# A nanobody on the helical face of a DUF1465 family protein

The surface this nanobody covers is built from helices, with acidic side chains set among small and medium-sized nonpolar ones. It belongs to our target, a DUF1465 family protein from Erythrobacteraceae. Nothing here rests on a binding measurement; every structure and outcome is a computed prediction.

Target sequence: MPTRDINCEIIEELYSQALVLADDARTVFDLRRTDTAVQPDDLTRVALSIEGLRTTTRLMHVLAWLLNQRAYRSGELSAGQLARSGRLPDEPPADADNLALLEPATRALIEEGEALHARVARLDREWRANAGEPPVEELRGRITAAFARG

Starting nanobody: QVQLQESGGGLVQAGGSLRLSCAASGRTISNYNMGWFRKAPGKEREFVAAITRLSGSTYYADSVKGRFAFSRDNAKNTVYLQMNSLKPEDTAVYYCVAVKRLLPLSSDASSYDYWGQGTQVTVSS

Modelled complex:
Amino acid sequence: MPTRDINCEIIEELYSQALVLADDARTVFDLRRTDTAVQPDDLTRVALSIEGLRTTTRLMHVLAWLLNQRAYRSGELSAGQLARSGRLPDEPPADADNLALLEPATRALIEEGEALHARVARLDREWRANAGEPPVEELRGRITAAFARG
Amino acid sequence: QVQLQESGGGLVQAGGSLRLSCAASGRTISNYNMGWFRKAPGKEREFVAAITRLSGSTYYADSVKGRFAFSRDNAKNTVYLQMNSLKPEDTAVYYCVAVKRLLPLSSDASSYDYWGQGTQVTVSS
């Protein structure tokens, strides 16, 4: 079992987790919008809307980051293309007062989204800090292309 | 597939404590949200507690809040339910459960994919 596959295993597990959470988020936030038999107060509706948007945004940023990592490891992106991809975007933390108004399952989903985003953010920082330099052939190609424009 | 085996059940006097364990095999528990359900004679399965796989947040049924504590030990591939201040109404077969989706934190037993065989807890008055 090759040790260099450990990062690939990490990425695939996180991607699987992100897909499951994204599907759960769609279910929770779409179903609550269509539930007309229950009329939650205005504060609860606002909290659900705000935290739903934040959660969806966190998961979309996580999925985009993970897709870039998967594309690099499959050979669809070069190391240089991956390095030029942006950092994982920040998202405001969930508001504790908003969370207190939400049902336990909704609150748990929001917290799991935050935990996933935080773990990916840590990996992004660590891997960018420890990333090797672009391959020499890529640097050589850029120098050659610059001279050719002359 | 994950396989779940509960232990630690038994007979205890009211006011006493028990610690249930659920050892997992086949898969690591770090990939699952974990939970406990219980079934008393003549009653439907009842949600007891859940712990989320990423944040480790814990959730409890109202009937057990403040008395039960759910914890996870990824290194031992085991979860624990510390049950304090036990009451006769806590008498039931307790089941360890697992699922990848988060929504099963609800009380809906049909949302959990993997179930242990159960361990009997009997609280005498």
């Amino acid at each position: 079992m090759p040790t260099r596959d450990i990062n690939c295993e990490i990425i695939e597990e996180l991607y699987s987790q992100a897909l499951v959470l994204a599907d759960d988020a769609r279910t929770v936030f779409d179903l609550r919008r269509t539930d007309t038999a229950v009329q939650p107060d205005d504060l609860t509706r606002v909290a659900l809307s705000i935290e739903g948007l934040r959660t969806t945004t966190r998961l979309m940023h996580v999925l985009a980051w993970l897709l870039n990592q998967r594309a690099y490891r499959s050979g669809e992106l070069s190391a240089g293309q991956l390095a030029r991809s942006g950092r994982l975007p920040d998202e405001p933390p969930a508001d504790a007062d908003n969370l207190a108004l939400l049902e336990p399952a909704t609150r748990a989903l929001i917290e799991e989204g935050e935990a996933l985003h935080a773990r990916v953010a840590r990996l992004d920082r660590e891997w960018r800090a420890n990333a090797g330099e672009p391959p020499v052939e890529e640097l050589r190609g850029r120098i050659t292309a610059a001279f050719a424009r002359g | 597939q994950v396989q779940l085996q509960e232990s630690g059940g038994g007979l205890v006097q009211a006011g006493g404590s028990l610690r249930l364990s659920c050892a997992a095999s086949g898969r690591t528990i770090s990939n699952y949200n974990m939970g406990w359900f219980r079934k008393a004679p003549g009653k439907e399965r009842e949600f007891v507690a859940a712990i989320t796989r990423l944040s480790g947040s814990t959730y409890y049924a109202d009937s057990v809040k403040g008395r039960f504590a759910f914890s996870r030990d990824n290194a031992k591939n085991t979860v624990y339910l510390q049950m304090n201040s036990l009451k006769p109404e806590d008498t039931a077969v307790y089941y360890c459960v697992a699922v990848k989706r988060l929504l099963p934190l609800s009380s809906d037993a049909s949302s959990y994919d993997y179930w242990g065989q159960g361990t009997q807890v009997t609280v005498s008055s």

Numbering runs sequentially along each chain and follows no antibody scheme.

In the starting model, the binder's CDR2 gathers around target E112, with hydrogen bonds from T52, S55 and the backbones of L54 and S55. Binder S57 and Y59 hydrogen-bond to target E111. In CDR3, R101 forms salt bridges with target D23 and D24, L102 lies against target A108, L109 and E112, and L103 rests on target D24, T27 and V28. Each step alters the working design, meaning the best one so far. Changed residues always belong to the binder.

## Step 1: T52->Y and S55->K

Relative to the starting design, T52->Y with S55->K is predicted to weaken the association greatly. Both original residues hydrogen-bond to target E112, and the variant has no reliable pose from which to read new contacts. Lysine might seem a good match for glutamate, but both replacements are much larger and probably crowd this close-fitting spot. We keep the starting design.

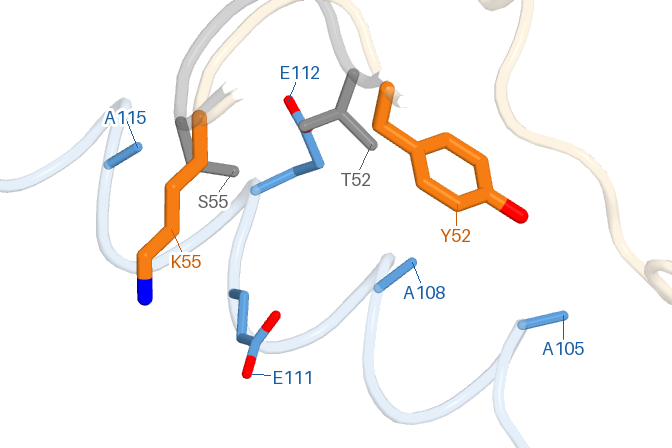
T52->Y and S55->K near target E111, E112 and A115, with old side chains gray, new ones orange and target residues blue. In every panel, a dashed line is a polar contact in that particular model; a bond that most other predictions lack is treated as absent in the text.

## Step 2: S57->T and L102->P

Introduced together, S57->T and L102->P produce a large loss in predicted binding. S57 hydrogen-bonds to target E111, while L102 covers target A108 and L109 and bonds through its backbone to target D24. The variant cannot be placed with confidence. Threonine retains a hydroxyl, whereas proline has no backbone NH to donate and constrains the loop, making it the likelier culprit. Neither is kept.

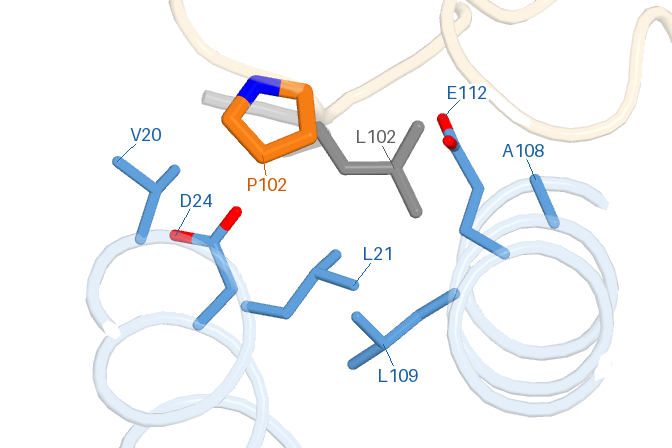
L102->P beside target L21, D24, A108, L109 and E112.

## Step 3: R101->Y and L102->F

With R101->Y and L102->F in place, the target is predicted to be engaged far worse than by the working design. No dependable pose emerges. The pair removes the charge that meets target D23 and D24 and puts a rigid ring where leucine fits against target L109. This step cannot separate those effects, and the pair is dropped.

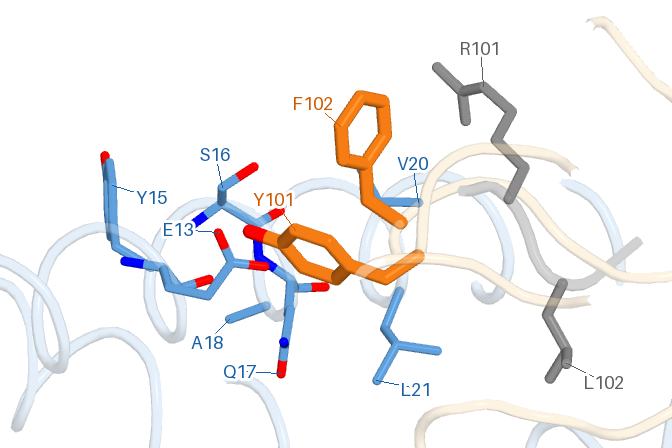
R101->Y and L102->F laid onto the earlier design's pose, near target E13, S16, Q17, V20 and L21.

## Step 4: T52->N and L102->Y

With T52->N and L102->Y, the binder is expected to grip the target far worse. The model no longer settles on a binding mode. Asparagine can donate a hydrogen bond, but perhaps not with the geometry threonine offers target E112, and tyrosine may be too bulky for the leucine's place. The starting design stands.

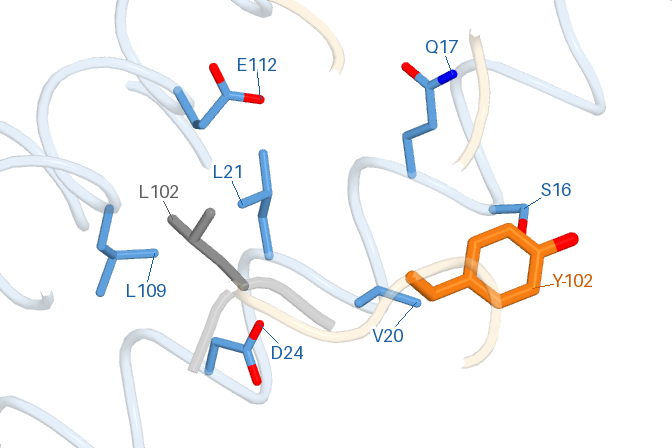
L102->Y laid onto the earlier design's pose, near target V20, L21, D24, L109 and E112.

## Step 5: N31->Y, T52->H and K100->Q

Our calculations indicate that N31->Y, T52->H and K100->Q together strongly disfavor complex formation. N31, in CDR1, only grazes target E13 and Q17, and K100 just brushes target V20. The variant's placement is uncertain, so suspicion falls on T52, the one with a firm contact, although losing a positive charge near an acidic surface could also matter. None is carried forward.

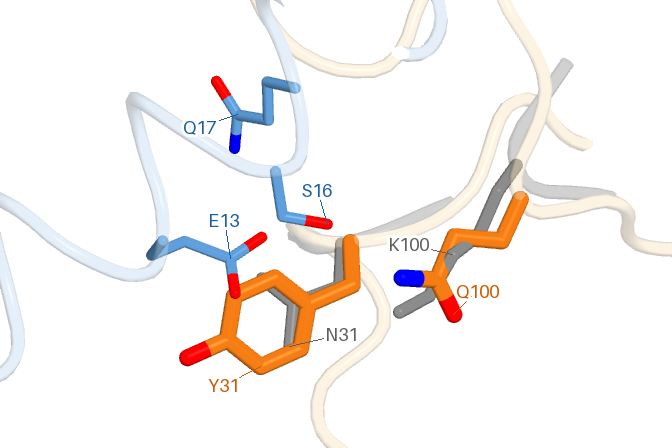
N31->Y and K100->Q laid onto the earlier design's pose, near target E13, S16 and Q17.

## Step 6: L54->I and P104->I

Relative to the working design, L54->I with P104->I strengthens the predicted association. I54 keeps the backbone hydrogen bond to target E112 and the contacts with E112 and L116, and adds target Q17, L21 and A115. The branched side chain seems to spread well over this largely nonpolar patch.

Binder position 104 makes no persistent contact as either residue, though replacing proline may free the loop, so the credit cannot be assigned. The gain comes despite S57 losing its bond to target E111, Y59 leaving target P104, and L103 leaving target D24. Both changes enter the working design.

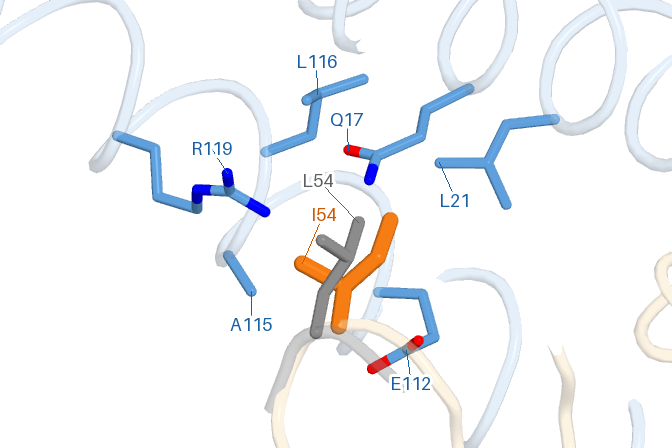
L54->I among target Q17, L21, E112, A115 and L116.

## Step 7: I54->L and L102->Y

Introduced into the working design, I54->L and L102->Y produce a large computed loss in binding. No trustworthy pose remains. Leucine at 54 is already compatible with the starting complex, which points to the tyrosine, a ring replacing the aliphatic side chain against target L109 and E112. We discard the pair.

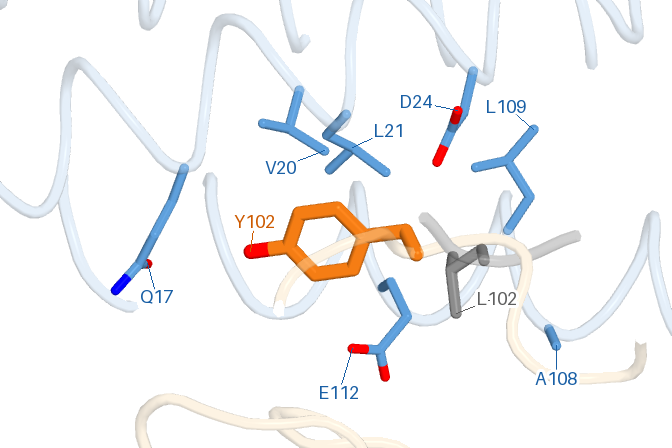
L102->Y next to target L21, D24, A108, L109 and E112.

## Step 8: I54->V and L102->S

With I54->V and L102->S in place, modelled engagement of the target is far worse than for the working design. Again the binder finds no convincing position. Valine shortens the side chain reaching target Q17 and L21, and serine removes most of the nonpolar surface facing target L109. Too little bulk at 102 may be as troublesome as too much. Neither change stays.

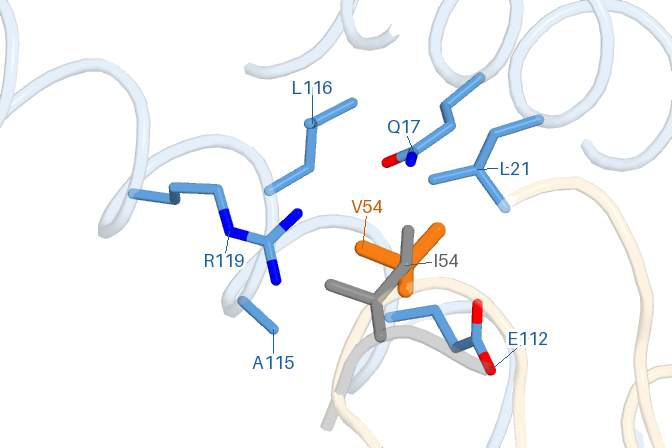
I54->V facing target Q17, L21, A115 and L116.

## Step 9: T52->L and L102->Y

With T52->L and L102->Y, the binder's predicted grip is far worse. The complex cannot be modelled reliably. Leucine has no hydroxyl to offer target E112, and tyrosine again occupies the site beside target L109. Both positions are already under suspicion, and either could account for the result. The working design is unchanged.

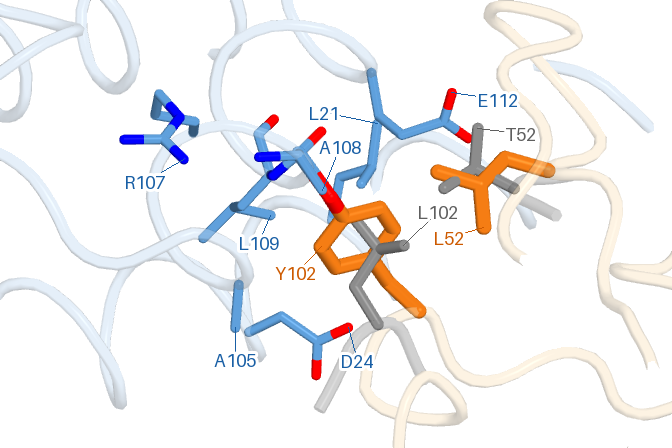
T52->L and L102->Y near target D24, A108, L109 and E112.

## Step 10: S55->T and L105->V

The calculations indicate that S55->T with L105->V strongly disfavors the complex. S55 hydrogen-bonds to target E112, and binder L105 touches target P104 and A105. Both changes look conservative, yet the pose becomes uncertain, and the contacts do not explain so large an effect. Possibly threonine's extra methyl disturbs the CDR2 turn. Both are set aside.

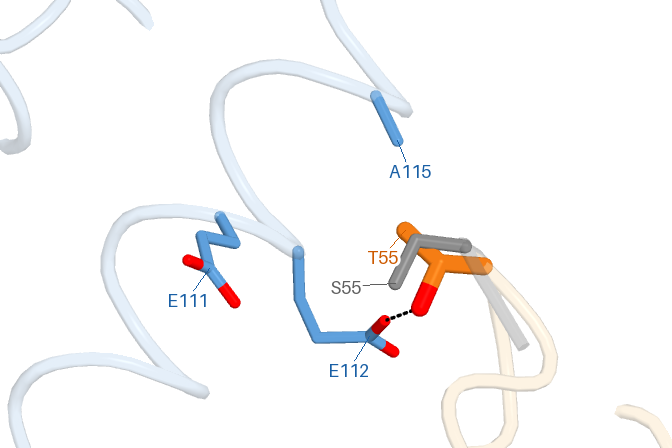
S55->T beside target E111, E112 and A115.

## Step 11: I54->V and L105->H

Relative to the working design, I54->V with L105->H is predicted to weaken the association. V54 holds its backbone bond to target E112 and still touches E112, A115 and L116, but no longer reaches Q17 or L21. H105 gives up the contacts with target P104 and A105, and L102 slips off target E112.

Less nonpolar contact plausibly explains the loss, and the pair is dropped. Since a pose survives with V54, the collapse in step 8 more likely comes from L102->S.

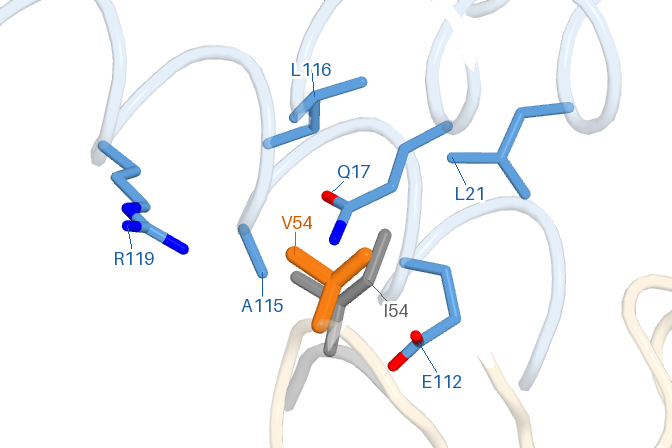
I54->V with target Q17, L21, E112, A115 and L116.

## Step 12: S55->A, L102->I and L103->R

Introduced together, S55->A, L102->I and L103->R produce a gain in predicted binding. L103 has no lasting contact in the working design, whereas R103 lies along target D24 and T27 and forms a salt bridge with D24. I102 preserves the backbone bond to target D24 and the contacts with L109 and E112, and now also leans on D24 and A108.

A55 loses the side-chain bond to target E112 but keeps the backbone one, suggesting that smallness matters more here than the hydroxyl. Elsewhere, S57 regains its bond to target E111, R101 presses against target D24, and L105 leaves target A105. The salt bridge is an attractive explanation, but no change is isolated. All three go forward.

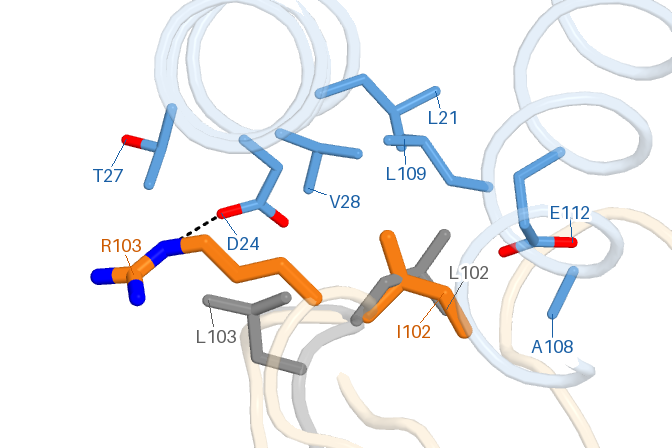
L102->I and L103->R near target D24, T27, A108, L109 and E112.

## Step 13: S30->N and I54->W

With S30->N and I54->W in place, the target is expected to be engaged worse than by the working design. S30 skims target E13 and Q17, and N30 makes no sustained contact. W54 retains the backbone bond and reaches target R119, but loses target L21 and A115.

R53 gains a hydrogen bond to target Q17 and a salt bridge with E112, and A55 meets target E111, so more polar contacts do not guarantee a better prediction. The indole may simply fit the patch less snugly. We keep S30 and I54.

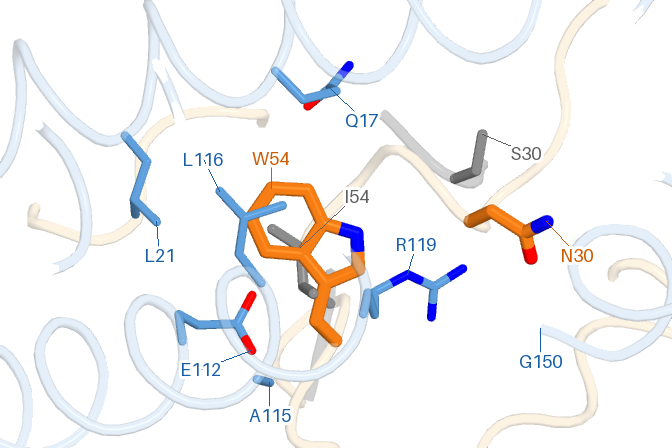
S30->N and I54->W, with target Q17, L21, A115, L116 and R119.

## Step 14: I54->L and R101->Y

With I54->L and R101->Y, the binder is predicted to grip the target better. The pose shifts. R101's salt bridges with target D23 and D24 disappear, and Y101 lies against target E13, S16 and Q17, where a flat ring can cover polar side chains. L54 lets go of target Q17 and L21 but holds E112, A115 and L116.

A55 now touches target E111, S57 meets target A108, and Y59 returns to target P104. I102 loses target D24, including the backbone bond, and A108. R103 now pairs with target D23, which may make the arginine at 101 dispensable. Each change appeared earlier in a poorly predicted variant with an aromatic at 102, so their value evidently depends on context. Both are carried forward.

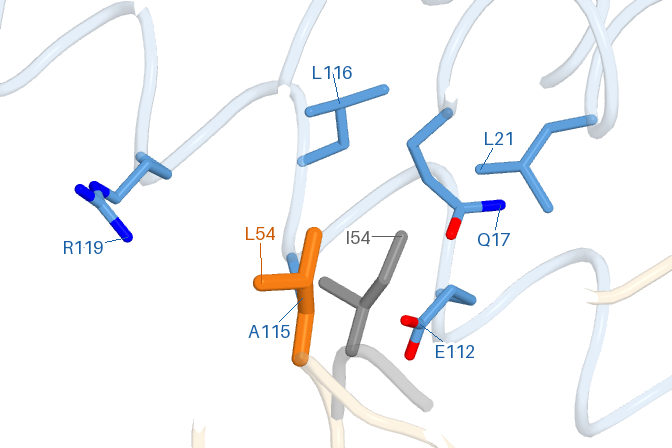
I54->L against target E112, A115 and L116.

## Step 15: R53->K and R103->L

Our calculations indicate that R53->K with R103->L strongly disfavors complex formation. In the working design, R53 forms a salt bridge with target E13, while R103 crosses target V20 to form one with D23. The variant has no credible pose. Lysine keeps the charge with less reach, and leucine removes it. Leucine is tolerated at 103 while R101 is present, so the likely problem is leaving D23 without a partner. Neither change is kept.

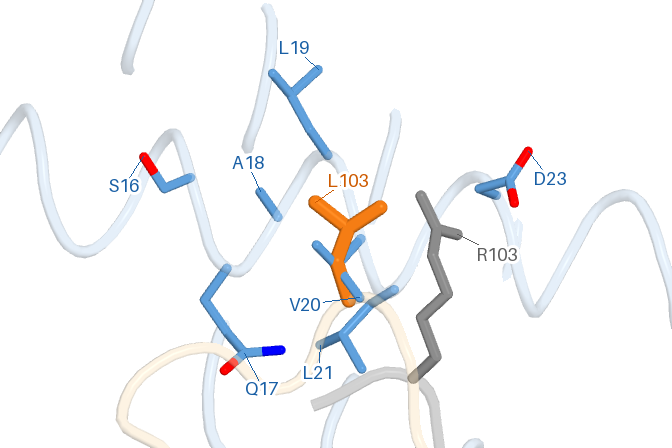
R103->L laid onto the earlier design's pose, near target V20 and D23.

## The final design

The best design is the one from step 14, predicted to bind far better than the start and modelled with a confident interface. It carries S55->A, R101->Y, L102->I, L103->R and P104->I, with position 54 back to leucine.

Final nanobody: QVQLQESGGGLVQAGGSLRLSCAASGRTISNYNMGWFRKAPGKEREFVAAITRLAGSTYYADSVKGRFAFSRDNAKNTVYLQMNSLKPEDTAVYYCVAVKYIRILSSDASSYDYWGQGTQVTVSS

CDR3 sits differently from the start. Binder I104 now lies against target A105, A108, L109 and E112, roughly where L102 began. Binder L105 covers target D24, T27, V28 and A105, much as L103 did. Both hydrogen-bond through their backbones to target D24, and binder K100 joins R53 in pairing with target E13.

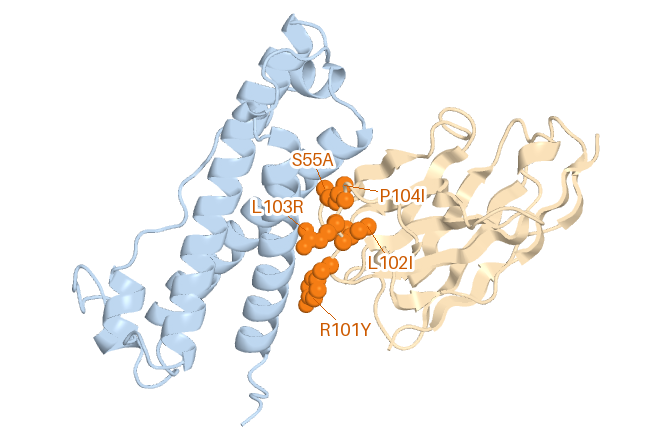
The whole final complex, with the target pale blue, the binder pale orange and side chains that differ from the start as orange spheres.

## What this target wants from a binder

The predictions favor a compact CDR2 around target E112: threonine at binder 52, a small residue at 55, and backbone hydrogen bonds from 54 and 55. Position 54 suits leucine or isoleucine against target A115 and L116. S57 supplies a hydroxyl for target E111, and Y59 a ring over target P104, A105 and A108.

They also favor positive charges from binder 53 and 100 toward target E13 and from 103 toward D23, with tyrosine at 101 in that setting. CDR3 should present backbone to target D24 and aliphatic side chains to the patches around L109 and V28, a job done finally by binder I104 and L105.

The predictions argue against replacing T52, enlarging 55, putting valine or tryptophan at 54, or stripping the charge that faces target D23. Aromatics, proline and serine at 102 also fare badly in the earlier pose. Because every step combines changes, these preferences are inferences, and they can move when the pose does.